A minibinder against fumarate hydratase

The target is fumarate hydratase, the enzyme that interconverts fumarate and malate. The site combines a helical face with neighboring loops and presents a mixture of hydrophobic side chains, charges and exposed backbone.

Target sequence, possibly one domain of the enzyme: MREVNVALITDTVKRLSIEANYFLGADIKESLEKSRKEETYELAGQVLDKIILNSEIACKEKMPMCQDTGMACVFLEIGQDVHFVGGNLEAAINEGVRRGYEDGFLRKSVVDDPIRRVNTKDNTPAVIYYDIVDGDKVKVTLAPKGFGSENMSKIGMLKPSDGLEGVKNFVIETVKAAGPNPCPPMVVGVGIGGTFDKAAYLAKKALIRPINTSNKDEFYKDLEIELLEKINKLGIGPQGFGGKTTALGLNIETYPTHIAGLPVAVNINCHATRHKEAII

Starting binder, 68 residues: GDYDNVPIKPIGKYTRKELRLLVERFVENFYGGIDDEDPDAFDEKTLAIYRKQYEEFRALADEIIENN

Predicted starting complex, target first:
């Protein structure tokens, strides 16, 4: 049994909340640069240049790359041999978010009640997800989630008879309906299977997988490629100006499902797709 | 804002007015919170950089739009 003091969780979450808002992932940066090279529409090219420049300024100046520094989504993969000590785990995670958003000069955008909507003034609580895994490590991933893209996300409870073509159509129609609202170029996370809530979680997990990786299952790897190609024929383009690149990547996560069901969820990120991780 | 009503169109089919609305959407998406947000969020350096960046992009975009 490995003891992990929650103070280390607080320190880690603080750092990740700042780093995720300041430093664009290499996979996203490389995809934007490729998209710029391939772009032939002058105004779309200038939009891509500005997006790339924004990320470079953020890195150099140690500042947020976008005004929407998001609601914190925190993913914990907890080894079965881990025992947390030194306090309440969720309180420690939220203290890390609070300190990170304060010390990083990040925007506080969480309201304490979905209807009464009083700002918490500290960007807490985070949305926290837990997975228990083999081993004695804790993997912490923090992904600030902007709501221009979150609001365009959808879940569909498809019928098994809708099949693969039904899934493709649902994903394409979700992206088409999103239009320019997610601040394209976007990153698309797709969850397939499980139950109502599991599919949505899978879609969020898909967004924290690097876009320069492939699904381990060849069937879904091919589907990721096909869907991305189809999305990039929609012509939405950078920020909705038109152009060749609507999405930088599409990742699929799946889970076994019931014989009578085919849940599908689509969660969308903007081009400033942000997450950072650490292993404790 | 009025940019929310601009439909998706093929390249070359946007009017000058529509393109200006799309420029406003881009500027608002990246930098719009600096005037309407938590005054303690971003430090003075960040706000100055954001203002410079959006002014430069608007000027560039206007030039490209006028020359179309």

The binder begins with its first helix against target Gln67, Gln239 and Phe241, and its second along the target surface from Leu43 to Met63. Every structure here, and every gain, loss or lack of change, is computed rather than measured.

The first design, Ala41Lys, ranks far lower than the start. In the loop between the binder's helices, alanine packs against target Arg107, whereas lysine only grazes target Phe105. A long, positive side chain may be unwelcome beside that arginine. Binder Phe30 also loses its backbone hydrogen bond to target Gln67.

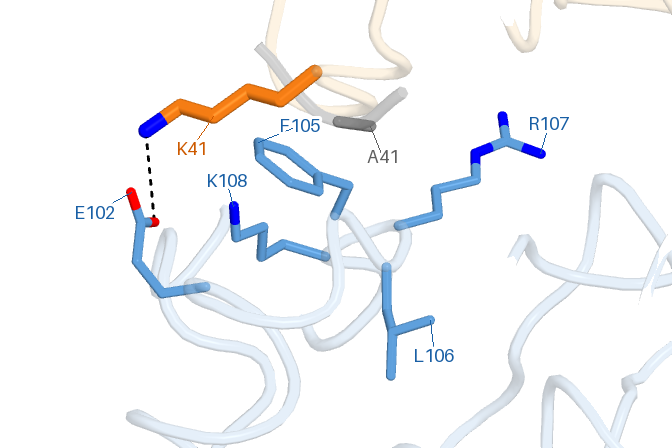
Ala41Lys near target Phe105, Arg107 and Lys108, with the old side chain gray, the new one orange and target residues blue. Here and below, any dashes link polar atoms that lie close in one sampled model; the text goes by what most predictions agree on, which may be fewer bonds.

Val23Leu/Glu28Val/Phe30His/Tyr50Phe is a much poorer predicted binder. Binder positions 23 and 28 keep their partners. His30 hydrogen-bonds to target His271 but gives up phenylalanine's packing on target Ile51, Asn54 and Cys66, while Phe50 lacks the hydroxyl for a bond to the backbone of target Pro64. Either loss could matter, but neither is isolated.

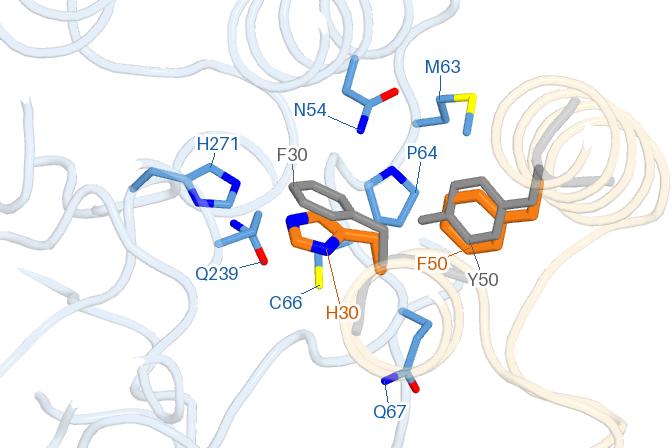
Phe30His and Tyr50Phe among target Asn54, Pro64, Gln67 and His271.

Ile8Tyr/Phe30Lys/Gly33Pro/Asn67Asp also ranks far worse. Lys30 hydrogen-bonds to target His271, without the ring's packing or the backbone bond to target Gln67. Tyr8 trades target Pro180 for Gly235, Pro33 hardly reaches the target, and Asp67 has no stable partner. Stripping the packing from position 30 is a plausible cost, though the blame may be shared.

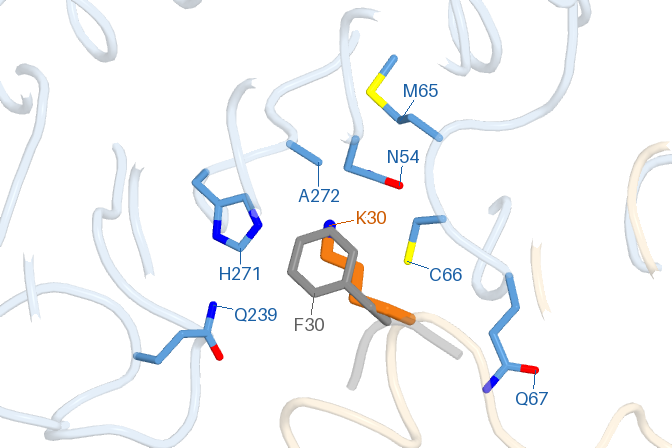
Phe30Lys beside target Asn54, Cys66, Gln67 and His271.

With Phe26His, the model finds binding far less likely. From the first helix, phenylalanine reaches target Val47, Lys50, Ile51 and Gln239, while histidine keeps only Gln239. A polar ring probably suits this largely hydrophobic spot poorly.

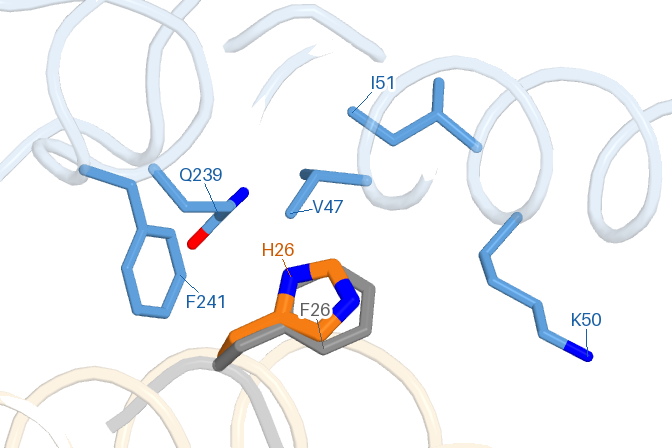
Phe26His facing target Val47, Lys50, Ile51 and Gln239.

Phe26Met ranks far higher and becomes the working design. Methionine also leaves the target helix, so that loss alone cannot explain the histidine result, but it packs on target Phe241 as well as Gln239. The pose shifts, and binder Pro10 and Gly12 gain backbone hydrogen bonds to target Gly243 and Tyr41. A flexible, nonpolar side chain may let the binder settle in a way that neither ring allows.

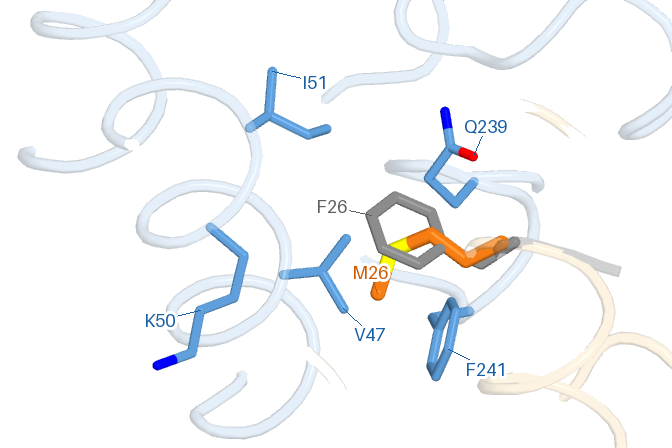
Phe26Met with target Val47, Ile51, Gln239 and Phe241.

On this new background, Ile8His/Val23Phe/Ile49Arg/Leu60Asn is computed to be strongly unfavorable. His8 stays on target Ile236, Phe23 adds target Leu43, and Arg49 bonds to the backbone of target Glu61 and Lys62. Asn60, however, loses leucine's packing on target Leu53 and its backbone bond to target Lys50. The new bonds from binder Pro10 and Gly12 disappear too, which may outweigh the additions.

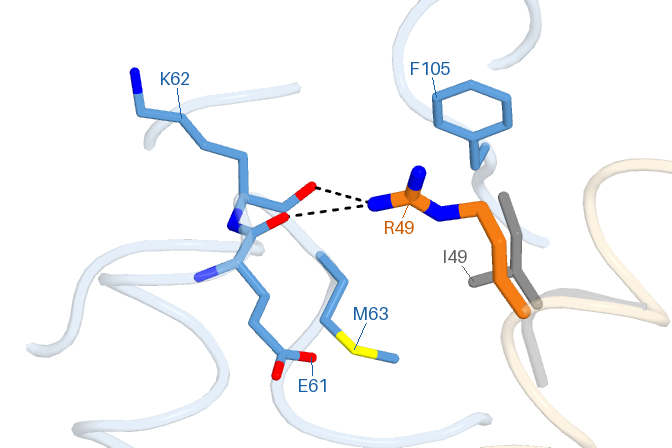
Ile49Arg near target Glu61, Lys62, Met63 and Phe105.

Gln53Arg ranks about level with the working design and is not kept. This second-helix position still packs on target Met63, and its hydrogen bond moves from the backbone of target Pro64 to target Asn54, apparently an even exchange.

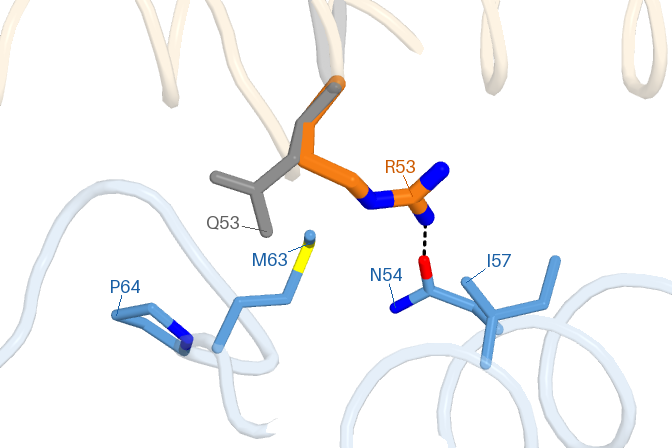
Gln53Arg among target Asn54, Met63 and Pro64.

Val23His/Ala41Tyr/Phe57Arg/Ile64Thr ranks much lower. The model cannot place this binder reliably, so there are no new contacts to interpret. The original residues lie against target Phe241, Lys108, Asn54 and Val47, respectively. Making several hydrophobic contact residues polar at once could be responsible, as could the added bulk at position 41.

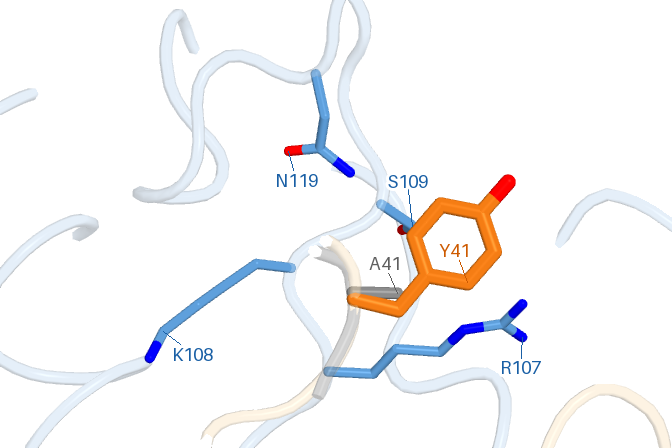
Ala41Tyr with target Arg107, Lys108 and Asn119.

Ile8Tyr, now on its own, gives a far poorer predicted binder. Isoleucine in the binder's opening loop rests on target Ile236. Tyrosine keeps that contact, adds target Gly235 and hydrogen-bonds to the backbone of target Leu234. Yet the pose shifts, and binder Pro10 and Gly12 lose their backbone bonds, suggesting that the ring is accommodated at the expense of the loop around it.

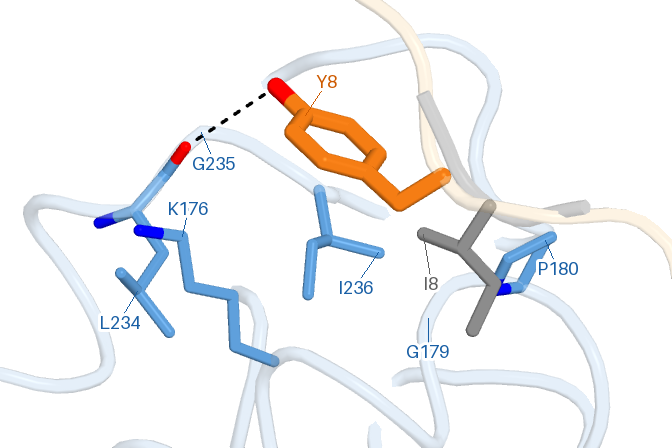
Ile8Tyr near target Leu234, Gly235 and Ile236, with the old binder laid onto the new pose.

For Asp43Tyr, the ranking is far worse. This loop aspartate sits near the like charge of target Glu102, and tyrosine replaces that apparent repulsion with packing on target Glu102 and Lys108. The local contacts do not explain the drop, although farther away binder Leu60 loses its backbone bond to target Lys50.

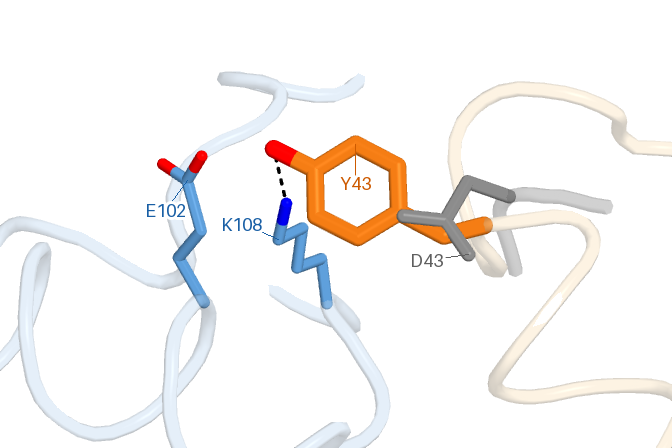
Asp43Tyr beside target Glu102 and Lys108.

Lys9Arg/Arg25Glu/Leu60Gly/Asn68Phe is less likely to bind, by the model. Glu25 gives up arginine's packing on target Pro180 and its bond to the backbone of target Gln239. Gly60 has no side chain to cover target Leu53 and may loosen the second helix. Phe68 loses a hydrogen bond to target Gln46, which binder Asn67 picks up, and Arg9 makes no lasting contact. The individual costs cannot be separated.

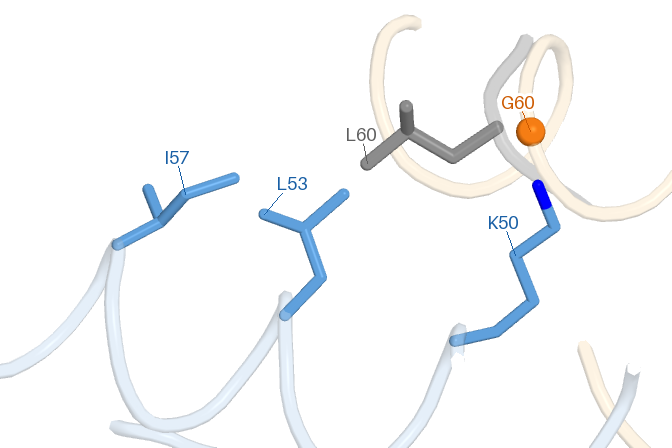
Leu60Gly opposite target Lys50, Leu53 and Ile57.

Asn29Asp ranks far below the working design. Asparagine, on the first helix, only brushes target Cys66, Gln67, Cys183 and Gln239, while aspartate packs on Cys183. No contact loss accounts for this, but partly burying a negative charge without a positive partner could be costly.

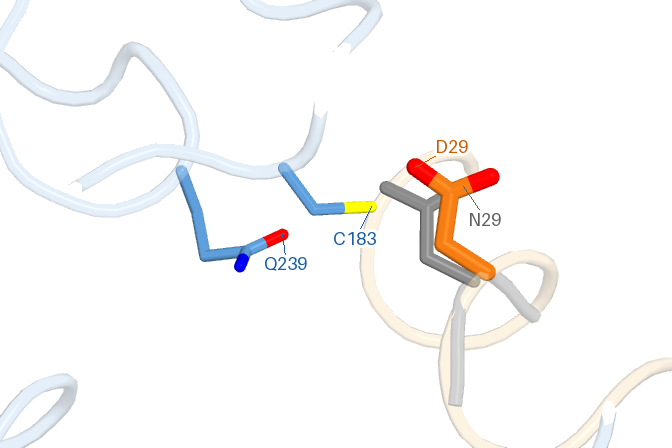
Asn29Asp next to target Cys183 and Gln239.

Ile11Asp/Gln53Arg/Leu60Met/Ile64Leu is a better predicted binder and takes over as the working design. Asp11 packs on target Tyr41, which isoleucine scarcely reached, and Arg53 again bonds to target Asn54. Met60 adds packing on target Lys50 while retaining Leu53, and Leu64 extends from the target helix to target Phe241. Fuller hydrophobic coverage may explain the gain, which comes despite the loss of binder Gly12's bond to target Tyr41. Gln53Arg was neutral alone, and none of the others is isolated.

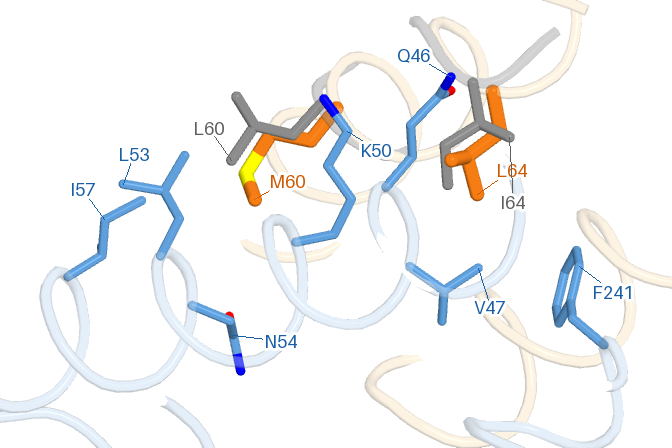
Ile64Leu and Leu60Met against target Val47, Lys50, Leu53 and Phe241.

Phe30Tyr leaves the ranking essentially unchanged and is set aside. Tyrosine preserves the backbone bond to target Gln67 and packing on target Asn54, Gln239 and His271, adding a hydrogen bond to His271 while losing target Cys183. Histidine and lysine made that bond too, so retaining a large aromatic ring seems to matter more.

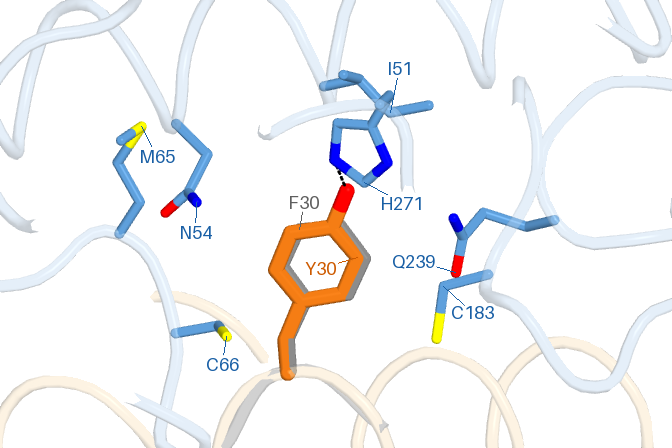
Phe30Tyr among target Asn54, Cys183, Gln239 and His271.

Asn29Ile is computed to be about neutral and is not adopted. In place of asparagine's glancing contacts, isoleucine packs on target Cys183 and makes a backbone bond to target Gln67. Its tolerance suggests that charge, more than size, was the trouble with aspartate, although the backgrounds differ.

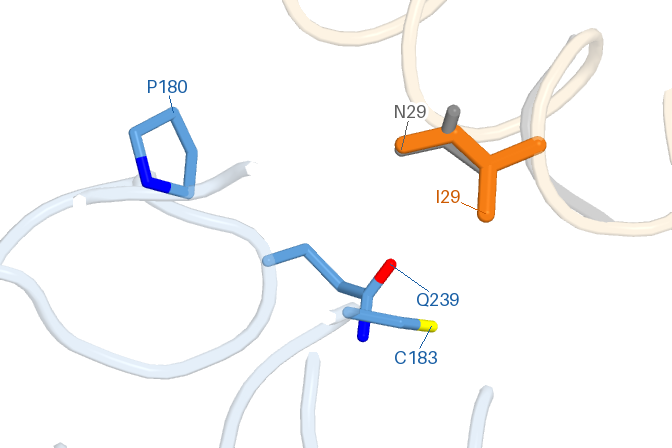
Asn29Ile near target Pro180, Cys183 and Gln239.

Lys9Arg alone ranks much the same, so lysine stays. Both residues keep a positive charge in the opening loop and merely skim target Gly235, Phe241 and Gly242.

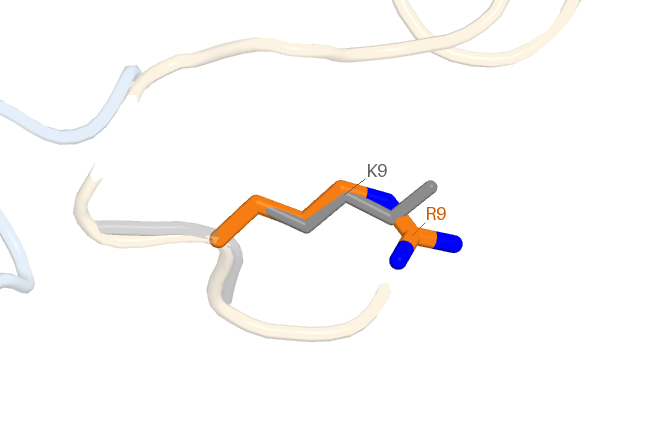
Lys9Arg, with no target residue close enough to be drawn.

Phe42Arg is about as likely to bind as the working design, by the model, and is not retained. Both loop residues pack on target Arg107. Arginine brings like charges together, and binder Asp38 loses its hold on target Asn119, without an evident penalty. Solvent around this loop may soften the repulsion.

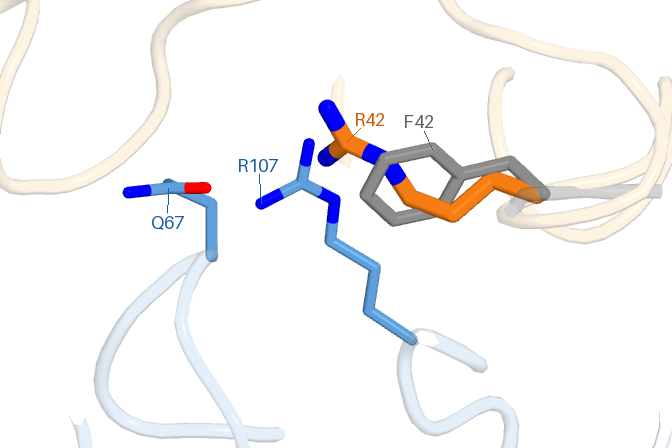
Phe42Arg beside target Gln67 and Arg107.

The best design overall therefore carries Ile11Asp/Phe26Met/Gln53Arg/Leu60Met/Ile64Leu. It ranks far higher than the start, and its interface is predicted with confidence.

Final binder: GDYDNVPIKPDGKYTRKELRLLVERMVENFYGGIDDEDPDAFDEKTLAIYRKRYEEFRAMADELIENN

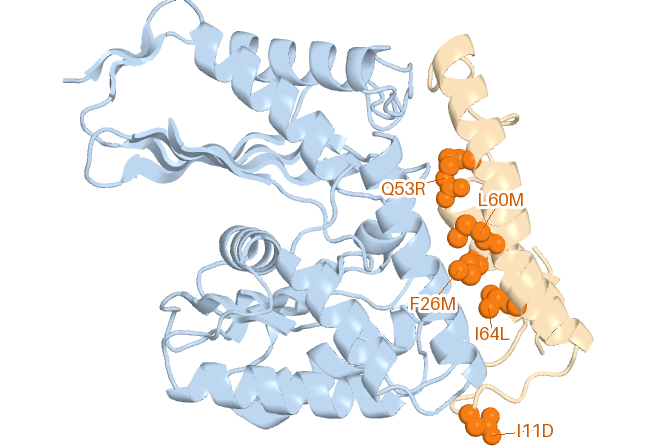
The final complex, with the target pale blue, the binder pale orange and side chains that differ from the start as orange spheres.

The predictions favor a hydrophobic cluster around target Phe241 and the adjacent helix, supplied by binder Leu19, Leu22, Val23, Met26 and Leu64, with Met60 covering target Lys50 and Leu53. The clearest preference is for flexible, nonpolar methionine at binder position 26. Position 30 appears to want phenylalanine or tyrosine against target Asn54 and His271, and position 8 does best with isoleucine on target Ile236. Hydrogen bonds to the target's backbone surround this core, from binder Pro10, Arg25, Phe30, Tyr31 and Tyr50, though their separate contributions are untested.

The model tolerates arginine at binder positions 9, 42 and 53, and isoleucine at 29. It disfavors histidine at 26, aspartate at 29, lysine at 41 and tyrosine at 8 or 43. An extra local contact is often not enough here, and the predictions favor side chains that fill the hydrophobic surface while keeping the binder's backbone bonds to the target loops largely in place.